# Fitting a minibinder to a charged and hydrophobic helical surface

A surface that mixes hydrocarbon with charges of both signs poses an awkward chemical problem. Burying its nonpolar groups releases ordered water, but burying a nearby charge costs hydration that a partner must repay. The target here, an HTH deoR-type domain-containing protein from Enterococcus, offered such a surface, largely helical, to an 84-residue minibinder. All structures and binding outcomes below were computed, and none was measured.

Target sequence: MKVVIGGRIGMIENYIEKEIMRQVKLTEYLYECKKLVISDVAKRLDVSFNTIKRDFDRLVFQLEDYIVSYEITKTHMTVWFDTIYTRYDLIKQIYSYSKF

Starting binder: SNFSPEERREIARTFRAFMKQFGESASGVMEVTYEEVAAMSDSEAVDHLVRKVTSPDAEERRRRFAEEDPVLGEIFQDFMEIVQ

Predicted starting complex, target first:
Amino acid sequence: MKVVIGGRIGMIENYIEKEIMRQVKLTEYLYECKKLVISDVAKRLDVSFNTIKRDFDRLVFQLEDYIVSYEITKTHMTVWFDTIYTRYDLIKQIYSYSKF
Amino acid sequence: SNFSPEERREIARTFRAFMKQFGESASGVMEVTYEEVAAMSDSEAVDHLVRKVTSPDAEERRRRFAEEDPVLGEIFQDFMEIVQ
């Protein structure tokens, strides 16, 4: 049976949306707490340690203009967001990458 | 393997979204950056995708993606199936 192209596109879009939602959650955790234990975040979000580290790299790239400074060690990650931006401003920026 | 203009637009948009979301991870295996794909026409983007998912080493590309992140491997497989 021939696979419907729209069905496959929908599956790809769902994978992308799940990745974006995880980015939103990580951003919210960092906004509220500033400093996170990487292993705890990985457990809470049900992904590998390395996945969370890649998420952090993506987050700081996407939010570069909103971040004063950041730090990542083997055990912790920390972000100091510019205080003029709200949680909503940060989340809106992340969703700007979900356009399709 | 021939797509309507509407199908090309949808595939190109999805390919660009994939490249945007997965950045450097996707760039190495697809041999193109998000910035390059974003600058392409829909037809050019689809042609690049088709070349990669139908190349003799397409299965090896899928394995490289899957080793980095199972989600990337699944997405590449879905692109392979769209072309078929």

In the starting model, the binder's first and fifth helices lay against target Ile5, Ile12, Tyr15 and Ile16, with Arg8, Glu19, Arg54 and Arg58 nearby. Each round made swaps in the parent sequence, meaning the best binder up to that point, and was compared with it.

## Round 1: Asp78Leu

Binder Asp78, on helix 5, touched target Ile12 and formed a salt bridge with target Arg8. Next to the parent sequence, the Asp78Leu variant was predicted to bind better, and it became the new parent. Leucine gave up the bridge and nestled against target Met11, Ile12 and Tyr15. Covering this nonpolar patch was probably worth more than the ion pair.

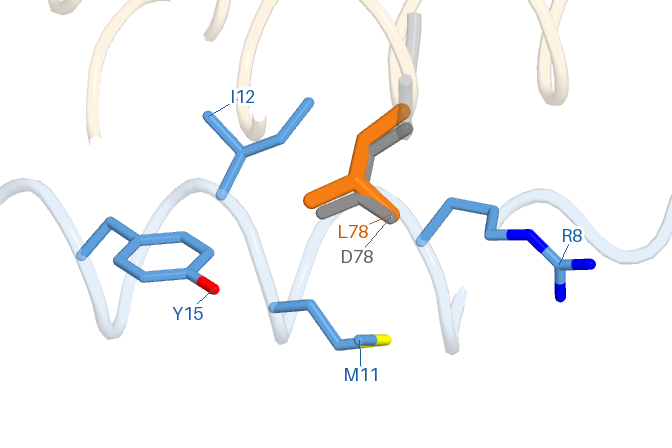
Asp78Leu beside target Arg8, Met11, Ile12 and Tyr15, with the old side chain gray, the new one orange and target residues blue. Here and below, any dashes link polar atoms that lie close in one sampled model; a bond that most other predictions lack is treated as absent in the text.

## Round 2: Glu7Met

Binder Glu7, on helix 1, rested against target Ile5. Judged against the parent sequence, Glu7Met conferred essentially no change in predicted binding and was set aside. Methionine met the same isoleucine, apparently adding little to what glutamate's methylene groups supplied.

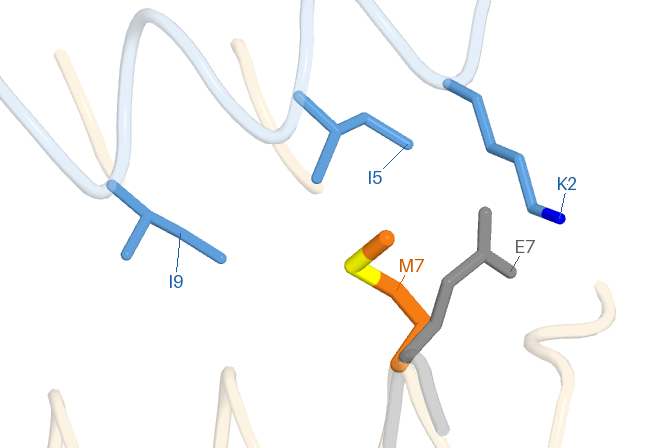
Glu7Met with target Lys2, Ile5 and Ile9.

## Round 3: Leu78Lys and Gln84Phe

Binder Leu78 covered target Met11, Ile12 and Tyr15, while the terminal Gln84 grazed target Val3. The swaps severely compromised predicted affinity and were discarded. Lys78 reached Met11 and Ile12 but lost Tyr15, Phe84 found no lasting partner, and the binder shifted on the target. A charge on the nonpolar patch was the likely cause, although neither swap was tested alone.

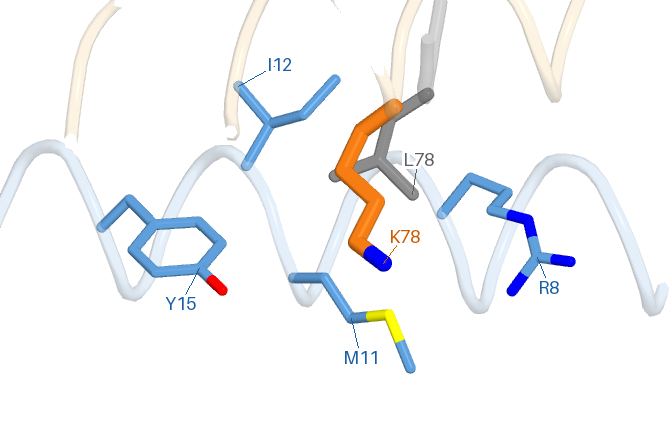
Leu78Lys with target Arg8, Met11, Ile12 and Tyr15.

## Round 4: Asp69Thr and Glu81Pro

Binder Asp69, in a loop, lay near the like-charged target Glu19, and Glu81, on helix 5, paired with target Arg8. Next to the parent sequence, this variant was predicted to bind far worse and was dropped. Thr69 made no stable contact, and Pro81 touched Arg8 without a salt bridge. Proline also lacks the amide hydrogen that helices rely on, so it may have done the damage, though threonine could have contributed.

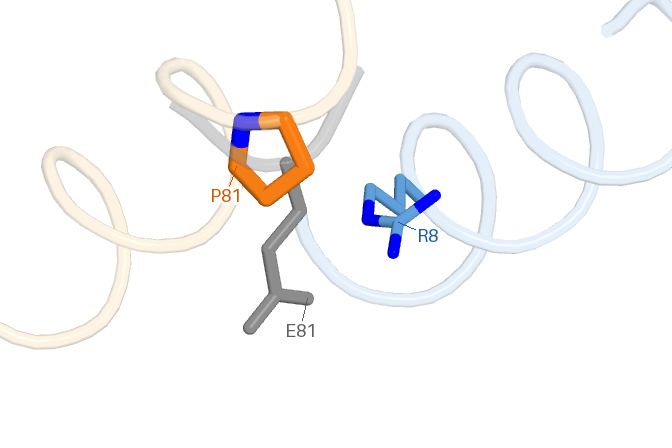
Glu81Pro beside target Arg8.

## Round 5: Glu10Leu and Arg13Phe

On helix 1, binder Glu10 brushed target Ile9, while Arg13 bridged to target Glu13 and leaned on Phe100. Judged against the parent sequence, the pair left modelled binding about the same and was not kept. Leu10 still only skimmed Ile9, and Phe13 settled against target Lys99. New packing, including that of binder Thr14 and Ile82 on Ile9, may have offset the lost bridge.

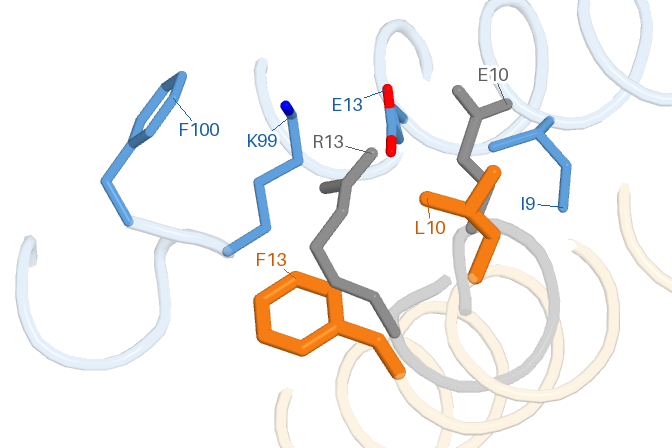
Arg13Phe and Glu10Leu with target Ile9, Glu13, Lys99 and Phe100.

## Round 6: Ala17Arg and Glu24Arg

Binder Ala17 touched target Phe100, while Glu24, farther along helix 1, had no regular partner. The swaps boosted predicted affinity, and both entered the parent sequence. Arg17 formed salt bridges with target Glu13 and Glu17 and lay against Ile16 and Phe100, while Arg24 remained unengaged. Arginine's hydrocarbon stem and charged tip seemed well matched to that mixed patch, but the gain belonged to the pair.

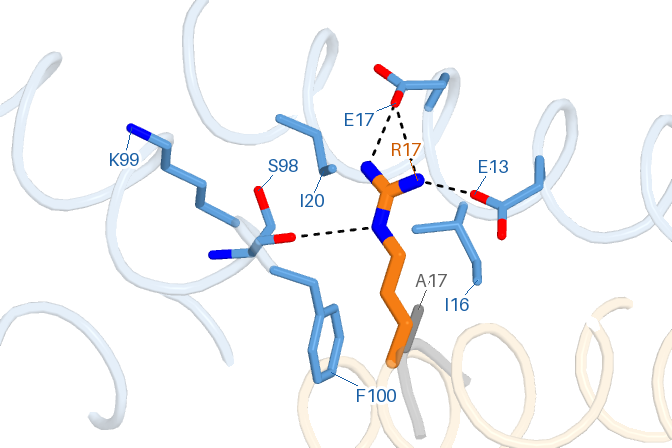
Ala17Arg among target Glu13, Ile16, Glu17 and Phe100.

## Round 7: Arg17Val and Glu68Gln

Binder Arg17 held target Glu13, Glu17, Ile16 and Phe100, and Glu68, on helix 4, only brushed target Arg54. Next to the parent sequence, the variant was predicted to bind about equally well, so the parent stood. Val17 kept the nonpolar contacts without the bridges, and Gln68 made a backbone hydrogen bond to Arg54. Either the bridges mattered less than their appearance suggested, or the second swap compensated.

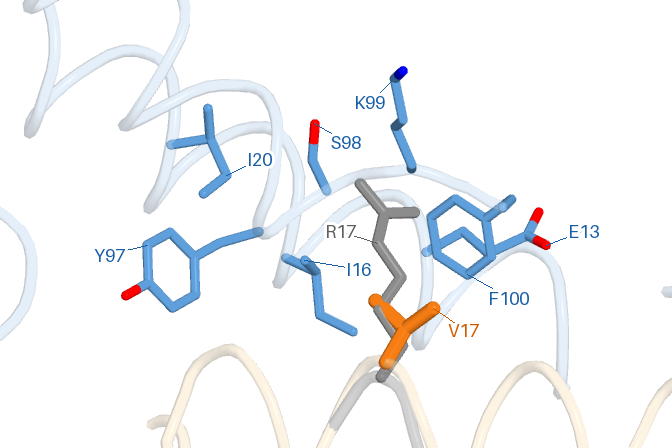
Arg17Val near target Glu13, Ile16 and Phe100.

## Round 8: Arg16Gln and Tyr34Gln

Binder Arg16, on helix 1, grazed target Phe100, and Tyr34, on helix 2, pressed against it. Judged against the parent sequence, the swaps conferred no appreciable change in computed binding and were left behind. Gln16 stayed marginal and Gln34 lost contact, while binder Arg24 reached target Phe61. Covering the target's terminal phenylalanine appeared to be optional.

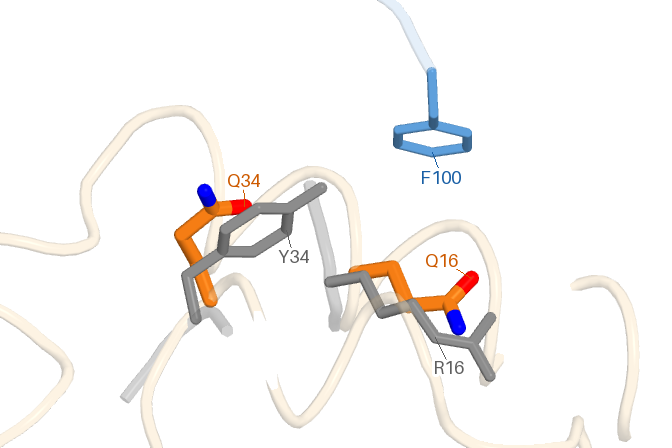
Arg16Gln and Tyr34Gln around target Phe100.

## Round 9: Lys20Trp and Phe79Leu

Binder Lys20, on helix 1, lay along target Tyr97 and shared hydrogen bonds with it through backbone groups. Phe79, on helix 5, sat on target Ile12. The swaps compromised predicted affinity and were rejected. Trp20 touched Tyr97 and target Gln62 without those hydrogen bonds, and the smaller Leu79 still met Ile12. Lost polar bonding, looser packing or both could have been responsible.

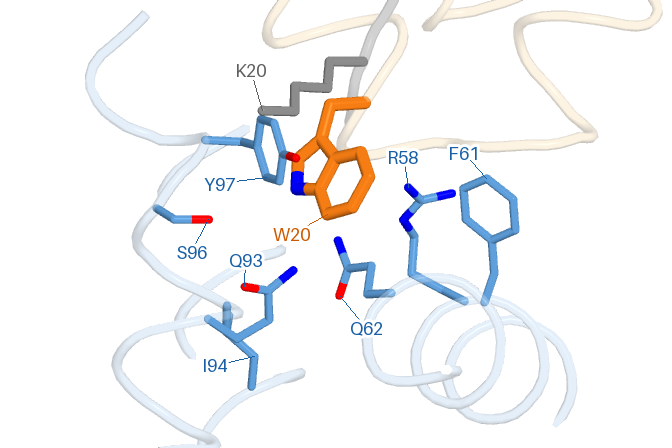
Lys20Trp near target Gln62 and Tyr97.

## Round 10: Thr14Val and Ser25Asp

On helix 1, binder Thr14 touched target Ile12 and hydrogen-bonded to Glu13, while Ser25 had no consistent partner. Next to the parent sequence, the variant was predicted to bind better and replaced it. Valine, with a methyl in place of threonine's hydroxyl, fitted against target Ile9 and Ile12, and Asp25 paired with target Arg58. The binder's N-terminal end also gained contacts with target Met1 and Lys2. Each swap suited its neighbors, but their shares were not separated.

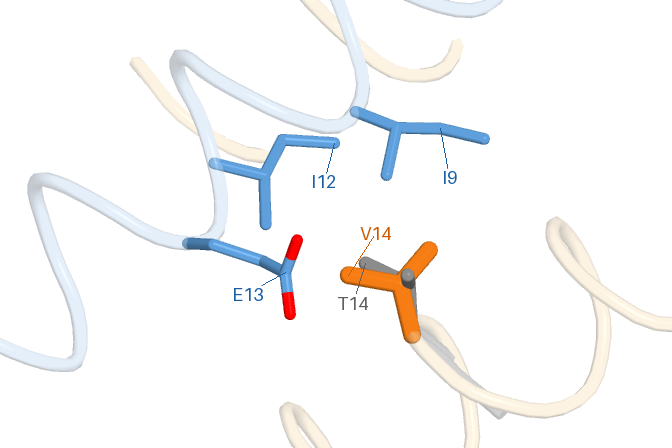
Thr14Val with target Ile9, Ile12 and Glu13.

## Round 11: Lys52Ile

Binder Lys52, on helix 3, made no sustained contact with the target. Judged against the parent sequence, Lys52Ile left predicted binding much as it was and was not adopted. Isoleucine was equally out of reach, presumably leaving its hydrocarbon nothing on the target to cover.

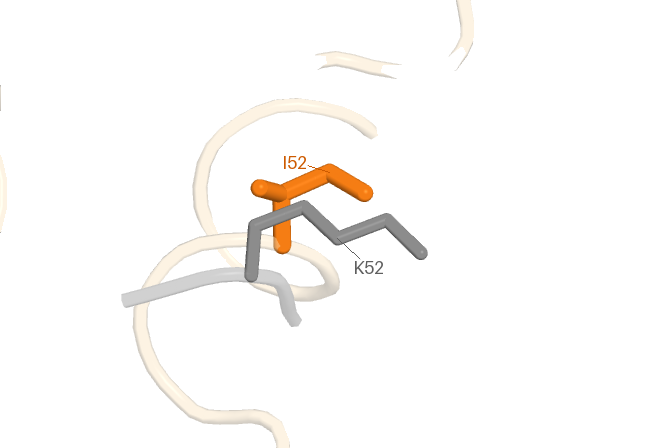
Lys52Ile, with no target residue close enough to draw.

## Round 12: Arg61Ala

Binder Arg61, on helix 4, had no steady partner on the target. The Arg61Ala swap spared predicted affinity, and the parent was retained. Alanine made no contact either. As in the previous round, a backbone hydrogen bond between binder Asn2 and target Lys2 vanished, suggesting that it contributed little.

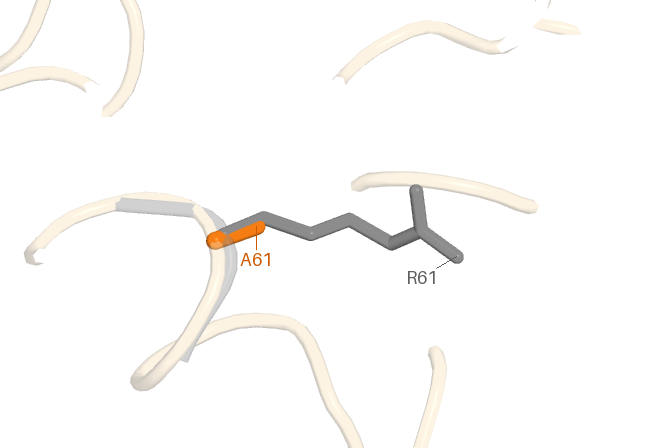
Arg61Ala, with no target residue nearby.

## Round 13: Glu6Phe and Phe79Thr

Binder Glu6, on helix 1, touched target Met1 and hydrogen-bonded to its backbone, while Phe79 rested on target Ile12. Next to the parent sequence, the variant was predicted to bind far worse and was abandoned. Phe6 found no partner, binder Glu7 and Glu10 lost hold of the target's N-terminus, and Thr79 scarcely reached Ile12. A small polar residue probably left a gap at position 79, though both swaps removed contacts.

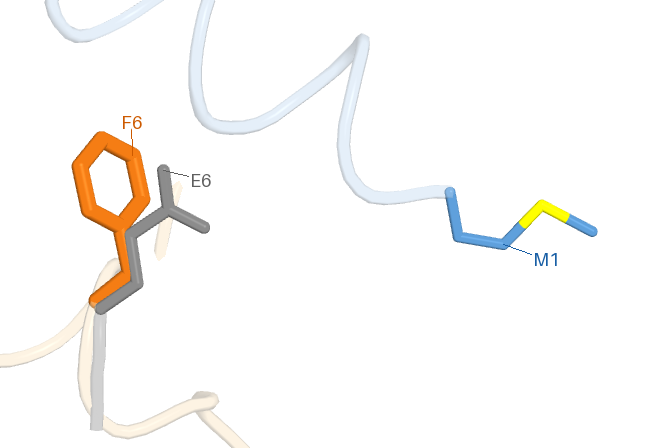
Glu6Phe beside target Met1.

## Round 14: Glu6Lys and Arg17Glu

Binder Glu6 engaged target Met1, and Arg17 lay on target Ile16 while bridging Glu13 and Glu17. Judged against the parent sequence, the two charge reversals conferred diminished predicted binding and were not kept. Lys6 lost Met1, and the binder's new glutamate faced target Glu13. Since a variant with neutral valine at position 17 had been tolerated, repulsion was a plausible cause, alongside the loosened N-terminal contacts.

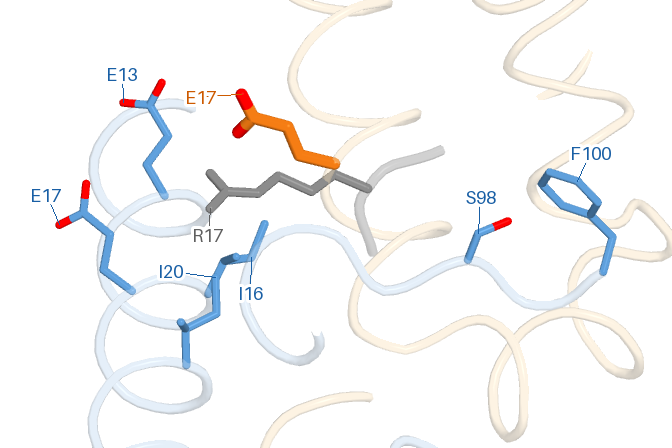
Arg17Glu facing target Glu13, Ile16 and Glu17.

## Round 15: Lys52Ile and Glu68Lys

Binder Lys52 stood clear of the target, and Glu68 lay at the fringe of target Arg54. The swaps spared modelled affinity and were not carried forward. Ile52 again touched nothing on the target, and Lys68 only grazed Arg54. Because Lys52Ile had been neutral alone, position 68 seemed too peripheral for its charge to matter much.

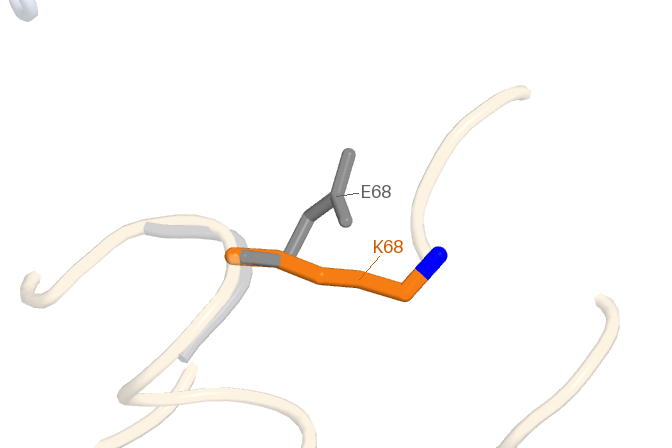
Glu68Lys, with no target residue within drawing range.

## Round 16: Phe79Trp

Binder Phe79 lay against target Ile12. Next to the parent sequence, the Phe79Trp variant was predicted to bind worse, so phenylalanine stayed. Tryptophan still touched Ile12, but binder Glu10 came close to target Glu13, and contacts with target Met1 and Lys2 were lost. The larger ring may have nudged the helices out of place. Together with the leucine and threonine variants, this suggested a space sized for phenylalanine.

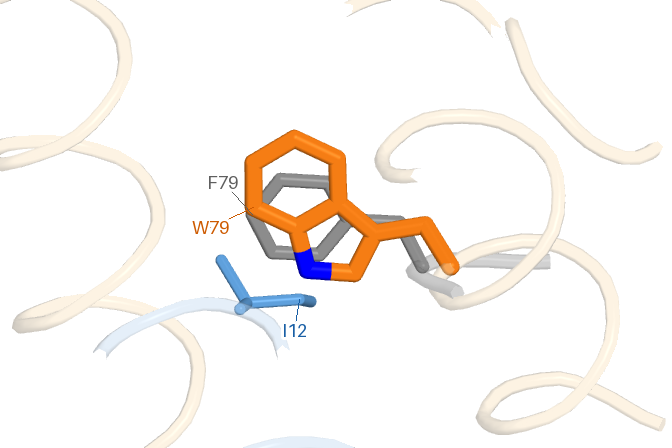
Phe79Trp against target Ile12.

## Round 17: Arg13Asn and Leu72Arg

Binder Arg13 paired with target Glu13, and Leu72, on helix 5, lightly touched target Arg58. Judged against the parent sequence, the swaps conferred weaker predicted binding and were discarded. Asn13 merely brushed target Phe100, and Arg72 approached target Arg54. Binder Glu68 gained a bridge to Arg54, but contacts with target Met1 were lost. Losing the Arg13 bridge had been tolerated in round 5, which cast suspicion on repulsion at position 72 without proving it.

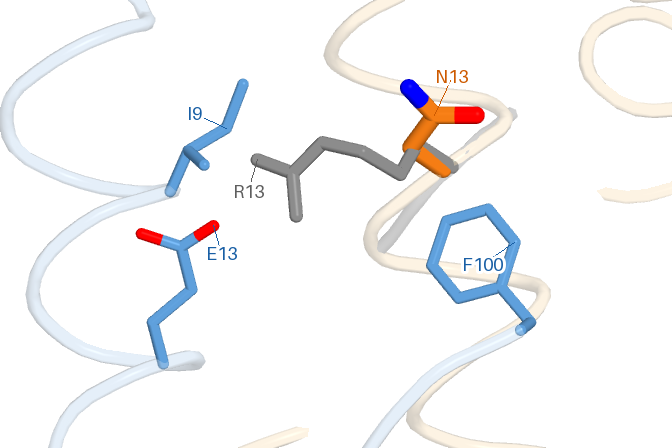
Arg13Asn with target Ile9, Glu13 and Phe100.

## Round 18: Thr54Ser and Glu68Lys

Binder Thr54, on helix 3, had no lasting target contact, and Glu68 skimmed target Arg54. The swaps left predicted affinity about the same and were not adopted. Neither new residue engaged the target more closely, which probably explained the indifference. Binder Lys20 traded a hydrogen bond to the backbone of target Tyr97 for one to that of Ser96.

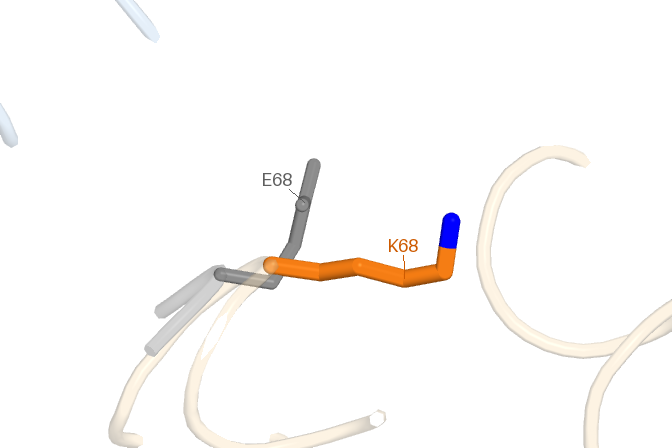
Glu68Lys, shown without target residues because none lay close enough.

## The resulting binder

The best design came from round 10 and carried Thr14Val, Ala17Arg, Glu24Arg, Ser25Asp and Asp78Leu. It was predicted to bind far better than the starting binder, with a confidently modelled interface.

Final binder: SNFSPEERREIARVFRRFMKQFGRDASGVMEVTYEEVAAMSDSEAVDHLVRKVTSPDAEERRRRFAEEDPVLGEIFQLFMEIVQ

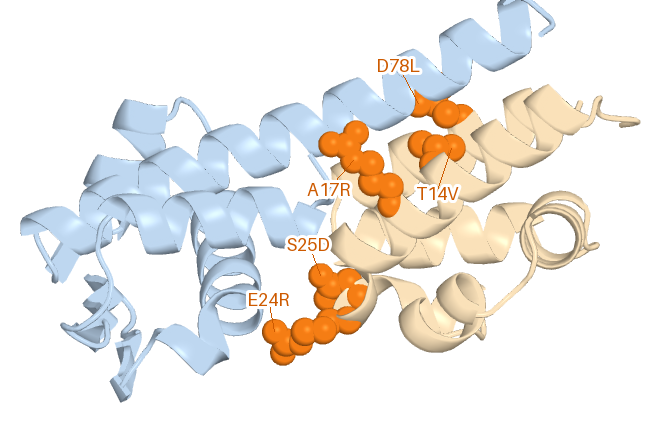
The final complex, with the target pale blue, the binder pale orange and side chains that differ from the start as orange spheres.

## What this target asked of a binder

The predictions favored a well-fitted nonpolar center. Binder Val14, Ile75, Leu78 and Phe79 converged on target Ile12, with Leu78 also covering Met11 and Tyr15. Leucine at 78 was the only improvement isolated by a single swap. At 79, phenylalanine fared best, although only tryptophan was tested alone.

Around that center, the favored design matched the target's charges. Binder Arg13 and Arg17 faced target Glu13, Glu81 paired with target Arg8, and Asp25 and Asp69 met the basic patch of target Arg54 and Arg58. At the edges, binder Glu6 and Glu7 held the target's N-terminus, Lys20 bonded to target Tyr97, and Arg24 reached target Phe61 and the backbone of Asp57. Some salt bridges appeared replaceable, and the swaps tried at binder positions 52, 54, 61 and 68 made little apparent difference.

Allowing for the ambiguity of paired swaps, the predictions argued against charge at position 78, a larger or smaller side chain at 79, proline at 81, an acid at 17 and a base at 72. They favored hydrocarbon sized to the surface around target Ile12, ringed by polar groups that did not set like charge against like.